Biochemist: The target is bacterial acyl-[acyl-carrier-protein]--UDP-N-acetylglucosamine O-acyltransferase: MTTHQTSIISNNATIGGNVSIGQFTTIYDNVIIGDNVTIEGYCEIGVSNNLSEGLPLYIGNNSHIRSHSIFYEGSKFEEGLVTGHRVTVREKTAAEKICR

The starting nanobody, numbered sequentially along its chain, is: QVQLQESGGGLVQAGGSLRLSCAASGSLSSLDDLGWYRQAPGKQRELVAVIIGGHTKYADSVKGRFTISRDNAKNTVYLQMDSLRPEDTAVYYCNAYPEYDLYNGYWGQGTQVTVSS

Computed backbone of the complex, before any changes:
Amino acid sequence: MTTHQTSIISNNATIGGNVSIGQFTTIYDNVIIGDNVTIEGYCEIGVSNNLSEGLPLYIGNNSHIRSHSIFYEGSKFEEGLVTGHRVTVREKTAAEKICR
Amino acid sequence: QVQLQESGGGLVQAGGSLRLSCAASGSLSSLDDLGWYRQAPGKQRELVAVIIGGHTKYADSVKGRFTISRDNAKNTVYLQMDSLRPEDTAVYYCNAYPEYDLYNGYWGQGTQVTVSS
Repeated sequence: MTTHQTSIISNNATIGGNVSIGQFTTIYDNVIIGDNVTIEGYCEIGVSNNLSEGLPLYIGNNSHIRSHSIFYEGSKFEEGLVTGHRVTVREKTAAEKICR
Repeated sequence: QVQLQESGGGLVQAGGSLRLSCAASGSLSSLDDLGWYRQAPGKQRELVAVIIGGHTKYADSVKGRFTISRDNAKNTVYLQMDSLRPEDTAVYYCNAYPEYDLYNGYWGQGTQVTVSS
């Protein structure tokens, strides 16, 4: 896993192999990240609230999350998710609704 | 459509063990992602143990005590709960995600686990 010293990664997160996490990105507790994932800087990944019903955020293999994005817990994205910058992904979001 | 049925709950003394089962039936073209969640009275539902994308995740409060497993031949997922504590008292739910991007998946009706001191 490649990180930056300003990244904050929860010990409770489950993170696969060959993952790159950019500067000032936070990975929260209820998060599962697959293999070969790139998460750019200034992201909030797995923000919790009561709408998720305990469901985790899953970001599948080979995904690329661009900078300044906010992902809440409670969505499952299979492999190959690619986003644009500055997206906000609320709980229980289907992949086709995310700006690329 | 997938139907999930939990079983194996009940009353047990602190320090005891239970094994929960969740049998899946219905249209089962793909049932790769599944897990256990629980809700105690007055609390939000929380993740207990899940298998998603080939990854296994446990809540911190249950690590080392609970084990999730799967029997593909029986189309069943299990939660082995050891060293039970009164704070494990809750309704336990099975959840399954049989398709991409289904944001709710399928929930079972729940099974009560009560741990007495």

Structural biologist: All structures and effects on binding here are computed, and nothing is measured.

Biochemist: I'm worried that Tyr97→Asn with Tyr100→Ser, in the nanobody's CDR3, might wreck binding. Should I be?

Structural biologist: No, predicted binding improves, and this becomes the current lead. Asn97 gives up tyrosine's packing on target Leu55 and Lys76 but keeps the backbone hydrogen bond to Lys76. Ser100 meets target Glu78, where tyrosine had no steady partner. Binder Tyr103 now lies against target Leu55 and hydrogen-bonds to Pro56's backbone, so smaller side chains may let the loop settle.

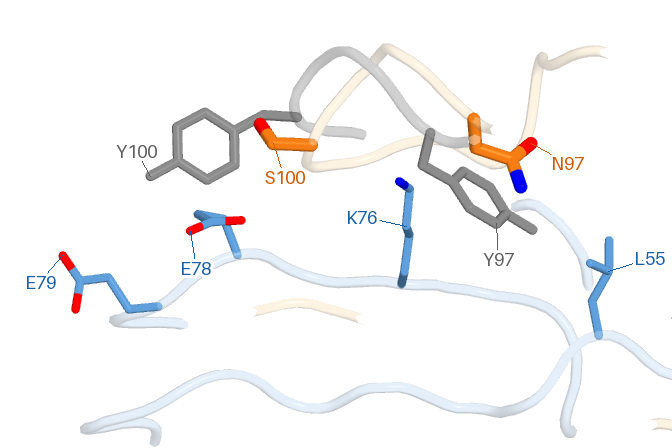
Tyr97→Asn and Tyr100→Ser near target Leu55, Lys76, Glu78 and Glu79, with old side chains gray, new ones orange and target residues blue. Only one of the repeated predictions is pictured each time, with dashes for its possible hydrogen bonds; some don't hold up in repeat predictions, and the text doesn't count them.

Biochemist: Does combining Asp33→Thr, Gly53→Tyr, Ser100→Arg and Tyr103→Glu make a better binder?

Structural biologist: No, they're predicted to be on par, so the lead stays. In CDR1, Thr33 trades a salt bridge to target Lys76 for a hydrogen bond. In CDR2, Tyr53 adds packing against target Tyr58, Lys76 and Glu78. But Arg100 has no steady partner, Glu103 abandons tyrosine's patch on target Leu55, Pro56 and Gly74 through Lys76, and the nanobody shifts. Gains and losses may cancel.

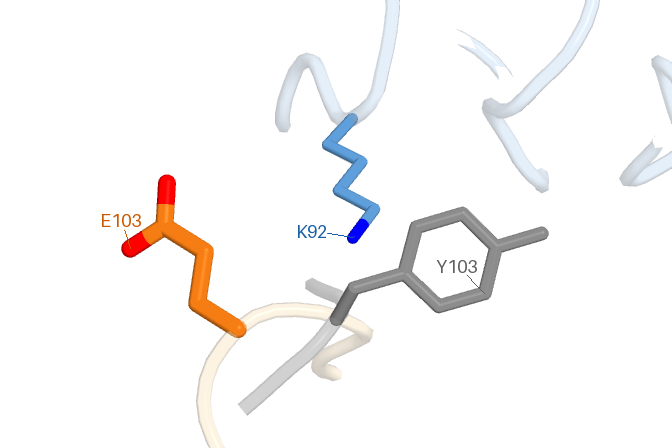
Tyr103→Glu near target Lys92, with the old binder overlaid on the new pose.

Biochemist: Should I expect a boost from Gly53→Asp, Ser100→Thr, Asp101→Asn and Tyr103→Leu?

Structural biologist: No, expect a decline. Asp53 gains a salt bridge to target Lys76 but sits near the like-charged Glu78. Asn101 loses aspartate's hydrogen bond to that glutamate's backbone, Thr100 only grazes the target, and Leu103 leaves tyrosine's patch for target Lys92 and Ala94.

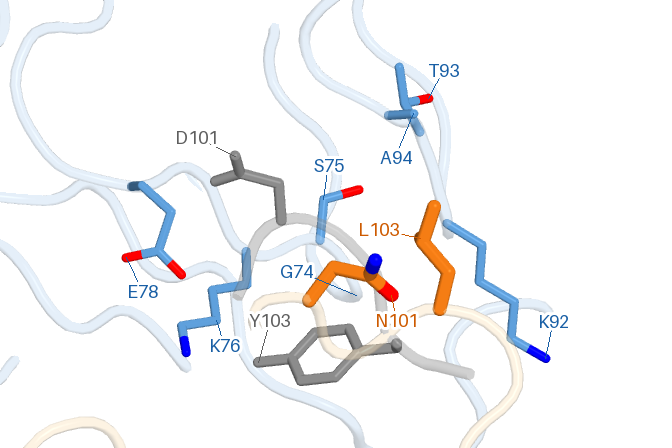
Tyr103→Leu and Asp101→Asn near target Lys76, Glu78, Lys92 and Ala94.

Biochemist: Would you keep or drop Lys57→Arg with Tyr103→Asp?

Structural biologist: Drop it; predicted binding suffers badly. In CDR2, Lys57 hydrogen-bonds to the backbone of target Asn12 and Asp29; arginine swaps the latter for Val31. Asp103 leaves tyrosine's patch, and the pose shifts, pulling framework Tyr37 and Leu47 off target residues Gly54 through Pro56.

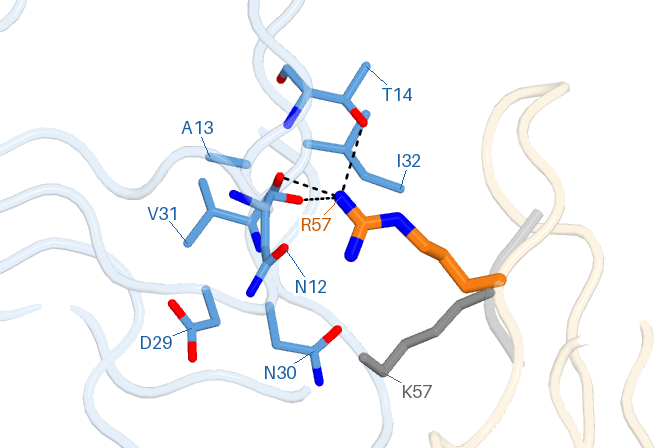
Lys57→Arg near target Asn12, Asp29 and Val31, with the old binder overlaid on the new pose.

Biochemist: True or false: Asp33→Trp with Asn95→Asp strengthens binding.

Structural biologist: False; predicted binding is far weaker, with no reliable pose. Tryptophan cannot make Asp33's salt bridge to target Lys76, and Asp95 puts a charge where CDR3 brushes the hydrophobic target Leu55. Either could be responsible.

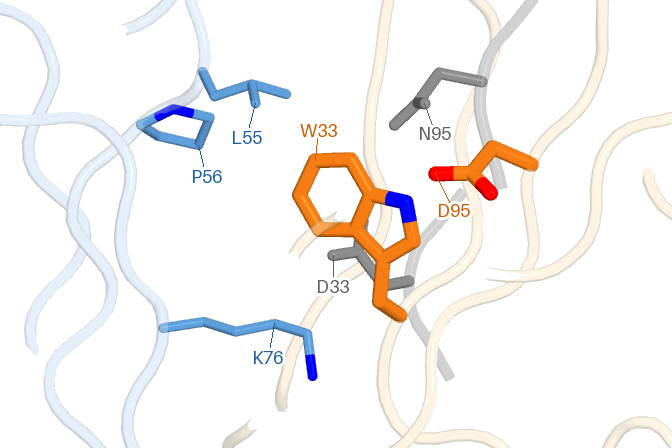
Asp33→Trp and Asn95→Asp near target Leu55, Pro56 and Lys76.

Biochemist: Should I worry about Asp33→Thr with Tyr103→Glu alone?

Structural biologist: Yes, binding is predicted to worsen sharply. Thr33 only grazes target Lys76, Glu103 vacates tyrosine's patch, and framework packing is lost as the pose shifts. The second step includes this pair yet holds level, so Tyr53, Arg100 or both apparently compensate there.

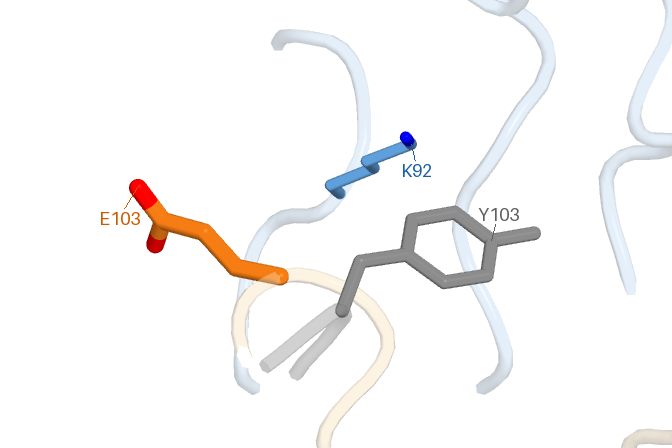
Tyr103→Glu beside target Lys92, with the old binder overlaid on the new pose.

Biochemist: Do His55→Leu, Thr56→Ile, Asp101→Pro and Tyr103→Thr improve on the current lead?

Structural biologist: No, it's a much poorer binder in the prediction, with no dependable placement. In the lead, CDR2's His55 rests on target Ile32, Gly34 and Tyr58, while Thr56 is peripheral. Proline may also distort CDR3, and threonine cannot span tyrosine's patch.

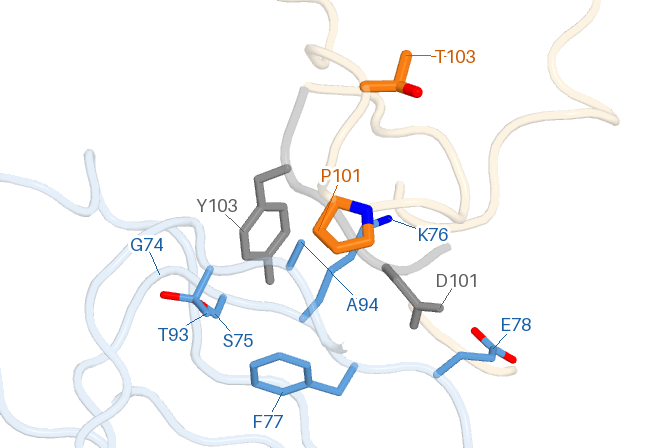
Tyr103→Thr and Asp101→Pro near target Gly74, Lys76 and Glu78, with the variant overlaid on the lead's pose.

Biochemist: Is a boost likely from Asp33→Glu, Val50→Trp, Glu99→Asp and Leu102→Trp?

Structural biologist: No, expect a steep decline; no convincing complex emerges. The lead's Val50 and Leu102 only skim the target, so tryptophans might crowd the interface. The acidic replacements keep their charge but change length at positions that bond to target Lys76.

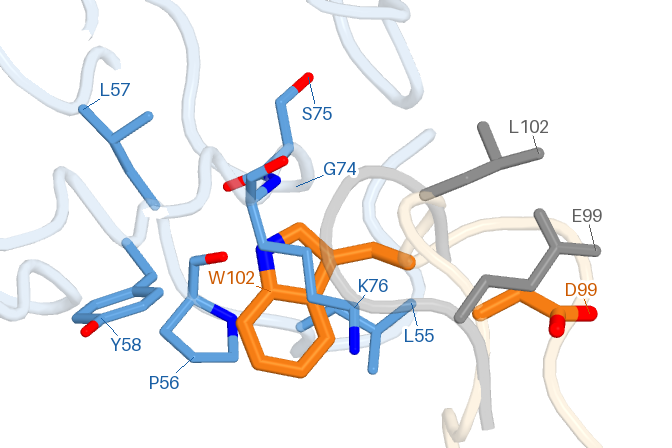
Leu102→Trp and Glu99→Asp near target Leu55, Tyr58 and Lys76, with the variant overlaid on the lead's pose.

Biochemist: Keep or drop Ile52→Phe, Lys57→Ile, Ser100→His and Asp101→Glu?

Structural biologist: Drop it; modelled binding falls heavily and the pose is uncertain. CDR2's Ile52 nestles against target Ile32, Pro56 and Tyr58, where a ring may not fit. Isoleucine cannot supply Lys57's side-chain hydrogen bonds, and both CDR3 replacements alter residues touching target Glu78.

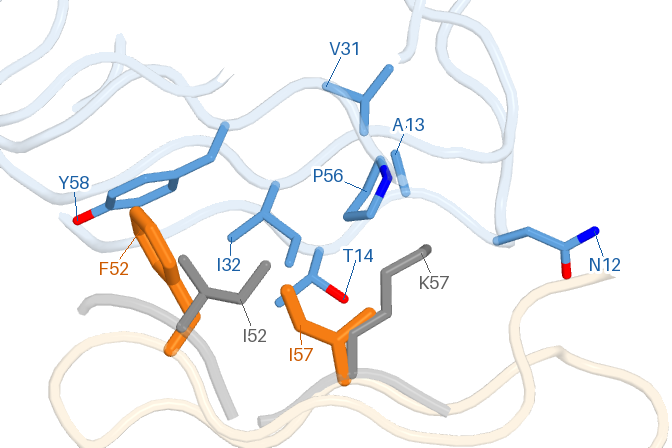
Lys57→Ile and Ile52→Phe near target Asn12, Ile32 and Tyr58, with the variant overlaid on the lead's pose.

Biochemist: True or false: Asp33→Glu with Ile52→Leu strengthens binding.

Structural biologist: False; predicted binding is far weaker, again without a trustworthy pose. Both replacements are conservative, so the reach to target Lys76 or the fit against target Ile32, Pro56 and Tyr58 may be sensitive to shape.

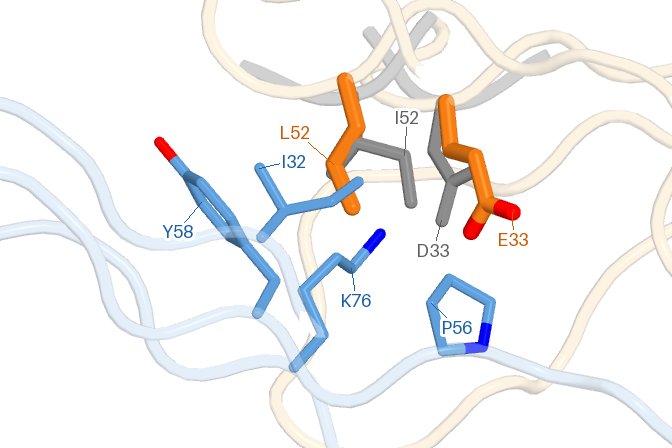
Ile52→Leu and Asp33→Glu near target Ile32, Pro56, Tyr58 and Lys76.

Biochemist: Might Ser100→Trp with Tyr103→Glu wreck binding?

Structural biologist: Yes, a large loss is predicted. Trp100 takes over tyrosine's patch, including the hydrogen bond to target Pro56. However, Glu103 lands near the like-charged target Glu53, and the shifted framework loses Tyr37's and Gln44's packing. Filling the patch seems insufficient by itself.

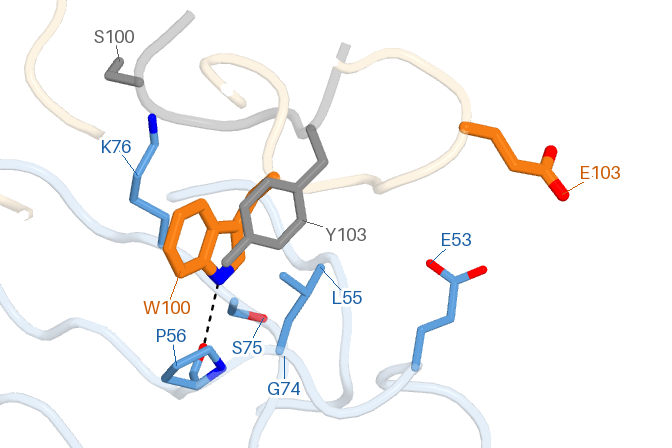
Ser100→Trp and Tyr103→Glu near target Glu53, Leu55, Pro56 and Lys76, with the old binder overlaid on the new pose.

Biochemist: Is the version with Asp32→Asn and Asn97→Lys a better binder?

Structural biologist: No, it's predicted to be much poorer. Asn32 removes a repulsion between CDR1 and target Glu78, but Lys97 loses asparagine's backbone bond to target Lys76, perhaps because the positive charges repel. Binder Ser100 also leaves target Glu78.

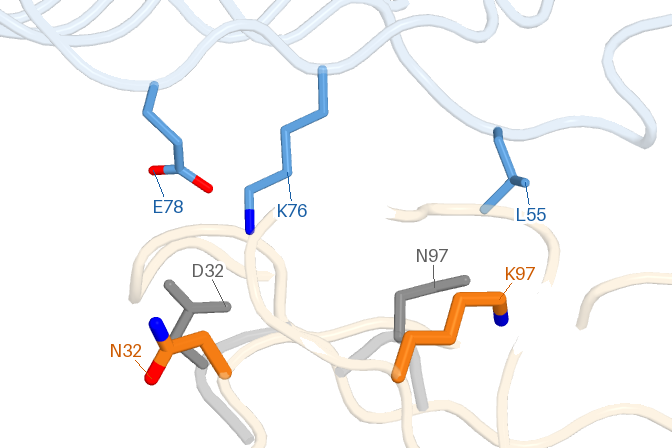
Asn97→Lys and Asp32→Asn near target Leu55, Lys76 and Glu78.

Biochemist: Should I expect Asn97→Asp with Ser100→Phe to boost binding?

Structural biologist: No, expect a decline. Asp97 gains a salt bridge to target Lys76, but the backbone bonds from binder positions 97 and 99 disappear, and Phe100 only brushes target Glu78. Those backbone bonds may matter more than the added charge pair.

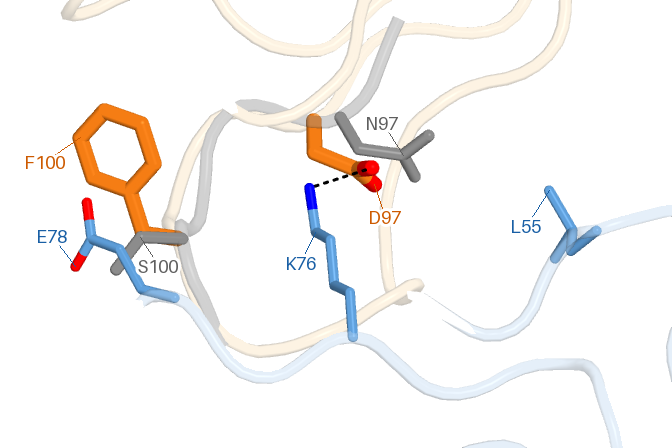
Ser100→Phe and Asn97→Asp near target Leu55, Lys76 and Glu78.

Biochemist: Would you keep Ser100→Arg with Tyr103→Glu?

Structural biologist: Drop it; predicted binding suffers. Arg100 gives up serine's contact with target Glu78, and Glu103 trades tyrosine's patch for glancing contact with target Lys92 and Lys97. Still, alongside Glu103, arginine fares less badly than tryptophan.

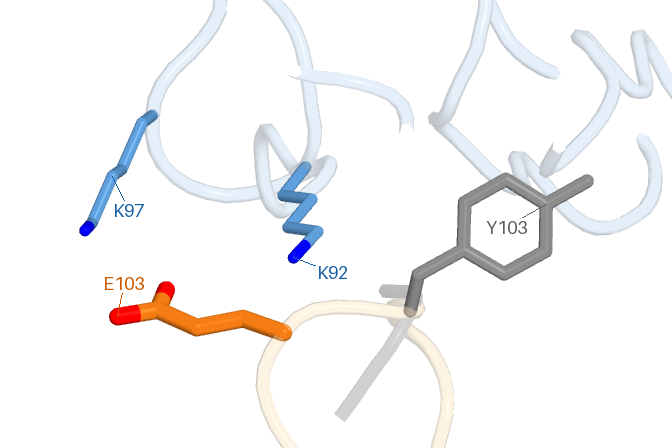
Tyr103→Glu near target Lys92 and Lys97, with the old binder overlaid on the new pose.

Biochemist: True or false: Asp32→Tyr with Gly53→Val strengthens binding.

Structural biologist: False; modelled binding is far weaker. Tyr32 removes the repulsion with target Glu78 but finds no steady partner. Val53 presses on target Tyr58, which glycine only skims, while the pose shifts and framework Tyr37 and Gln44 lose packing. The local contacts don't explain that movement.

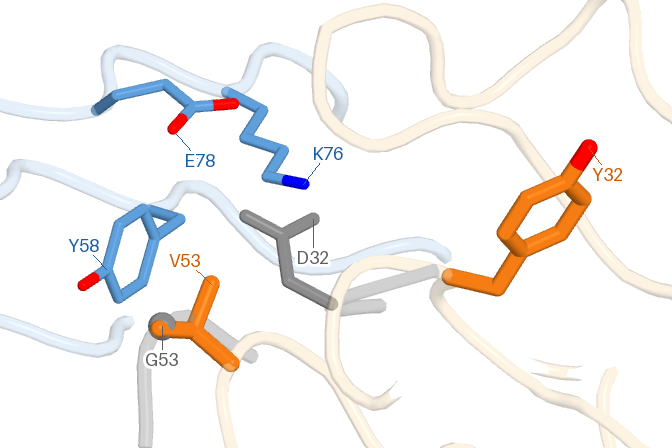
Gly53→Val and Asp32→Tyr near target Tyr58, Lys76 and Glu78.

Biochemist: Should Asn97→Arg, Ser100→Gln, Asp101→Leu and Tyr103→Leu worry me?

Structural biologist: Yes, binding is predicted to worsen greatly, and no credible pose appears. Arginine puts positive charge near target Lys76, while the other replacements alter the lead's contacts with target Glu78 and tyrosine's patch. Their effects can't be separated.

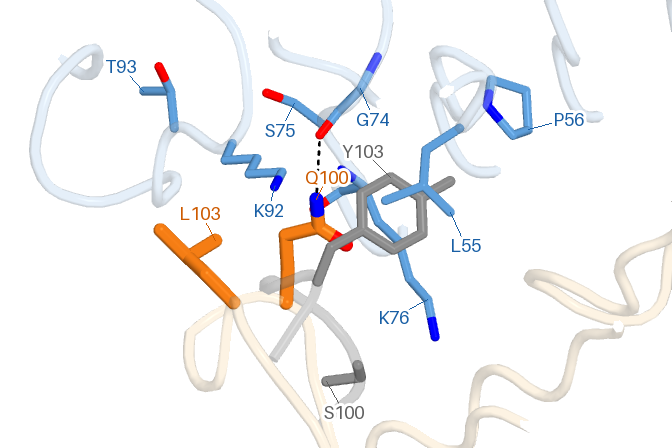
Tyr103→Leu and Ser100→Gln near target Leu55, Pro56, Lys76 and Lys92, with the variant overlaid on the lead's pose.

Biochemist: Do Asp33→Thr, Glu99→Arg, Ser100→Gly and Tyr103→Arg make a better binder?

Structural biologist: Yes, it's predicted to be better and becomes the current lead. Arg99 replaces an acid with salt bridges to target Glu78 and Glu79. Gly100 makes backbone hydrogen bonds to target Lys76 and Glu78, perhaps helped by its flexibility. Thr33 hydrogen-bonds to that lysine, and binder Asp32 takes over the salt bridge. Arg103 moves to target Lys92, leaving binder Leu102 to cover most of tyrosine's patch. No single replacement can claim the credit.

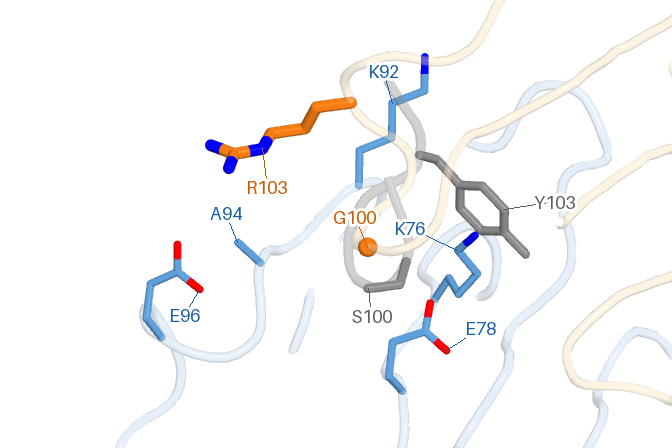
Tyr103→Arg and Ser100→Gly near target Lys76, Glu78 and Lys92, with the old binder overlaid on the new pose.

Biochemist: Which design is best overall?

Structural biologist: That one, carrying Asp33→Thr, Tyr97→Asn, Glu99→Arg, Tyr100→Gly and Tyr103→Arg. Its interface is confidently modelled, and it is predicted to bind far better than the start: QVQLQESGGGLVQAGGSLRLSCAASGSLSSLDTLGWYRQAPGKQRELVAVIIGGHTKYADSVKGRFTISRDNAKNTVYLQMDSLRPEDTAVYYCNANPRGDLRNGYWGQGTQVTVSS

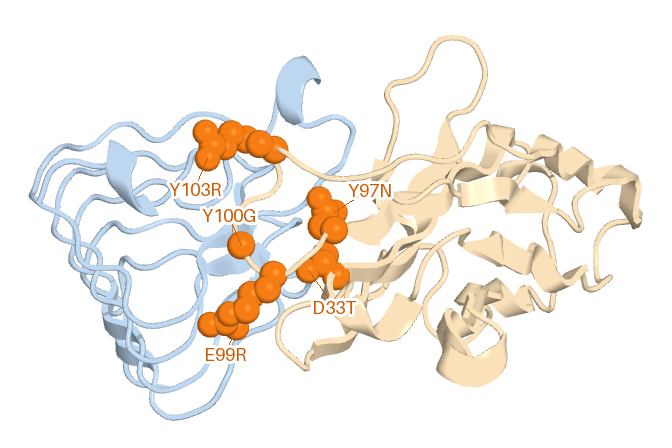
The final complex, with the target pale blue, the binder pale orange and the changed side chains as orange spheres.

Biochemist: What does this target want from a binder?

Structural biologist: The predictions favor surrounding target Lys76 with polar partners: Asp32, Thr33 and CDR3's backbone. The best design has a small, neutral residue at binder position 97, a positive one at 99 facing target Glu78 and Glu79, and glycine at 100.

They also favor hydrophobic cover over target Leu55 and Pro56, from framework Tyr37, Leu47 and Trp107 together with Leu102 or Tyr103. In CDR2, retain Ile52 and His55 against target Ile32, and Lys57 for its bonds to the target's backbone.

Avoid acids at binder position 103, positive charge at 97, glutamate at 33, aromatics at 100 and changes that dislodge the framework. These replacements all come in combinations, so each individual preference remains an inference.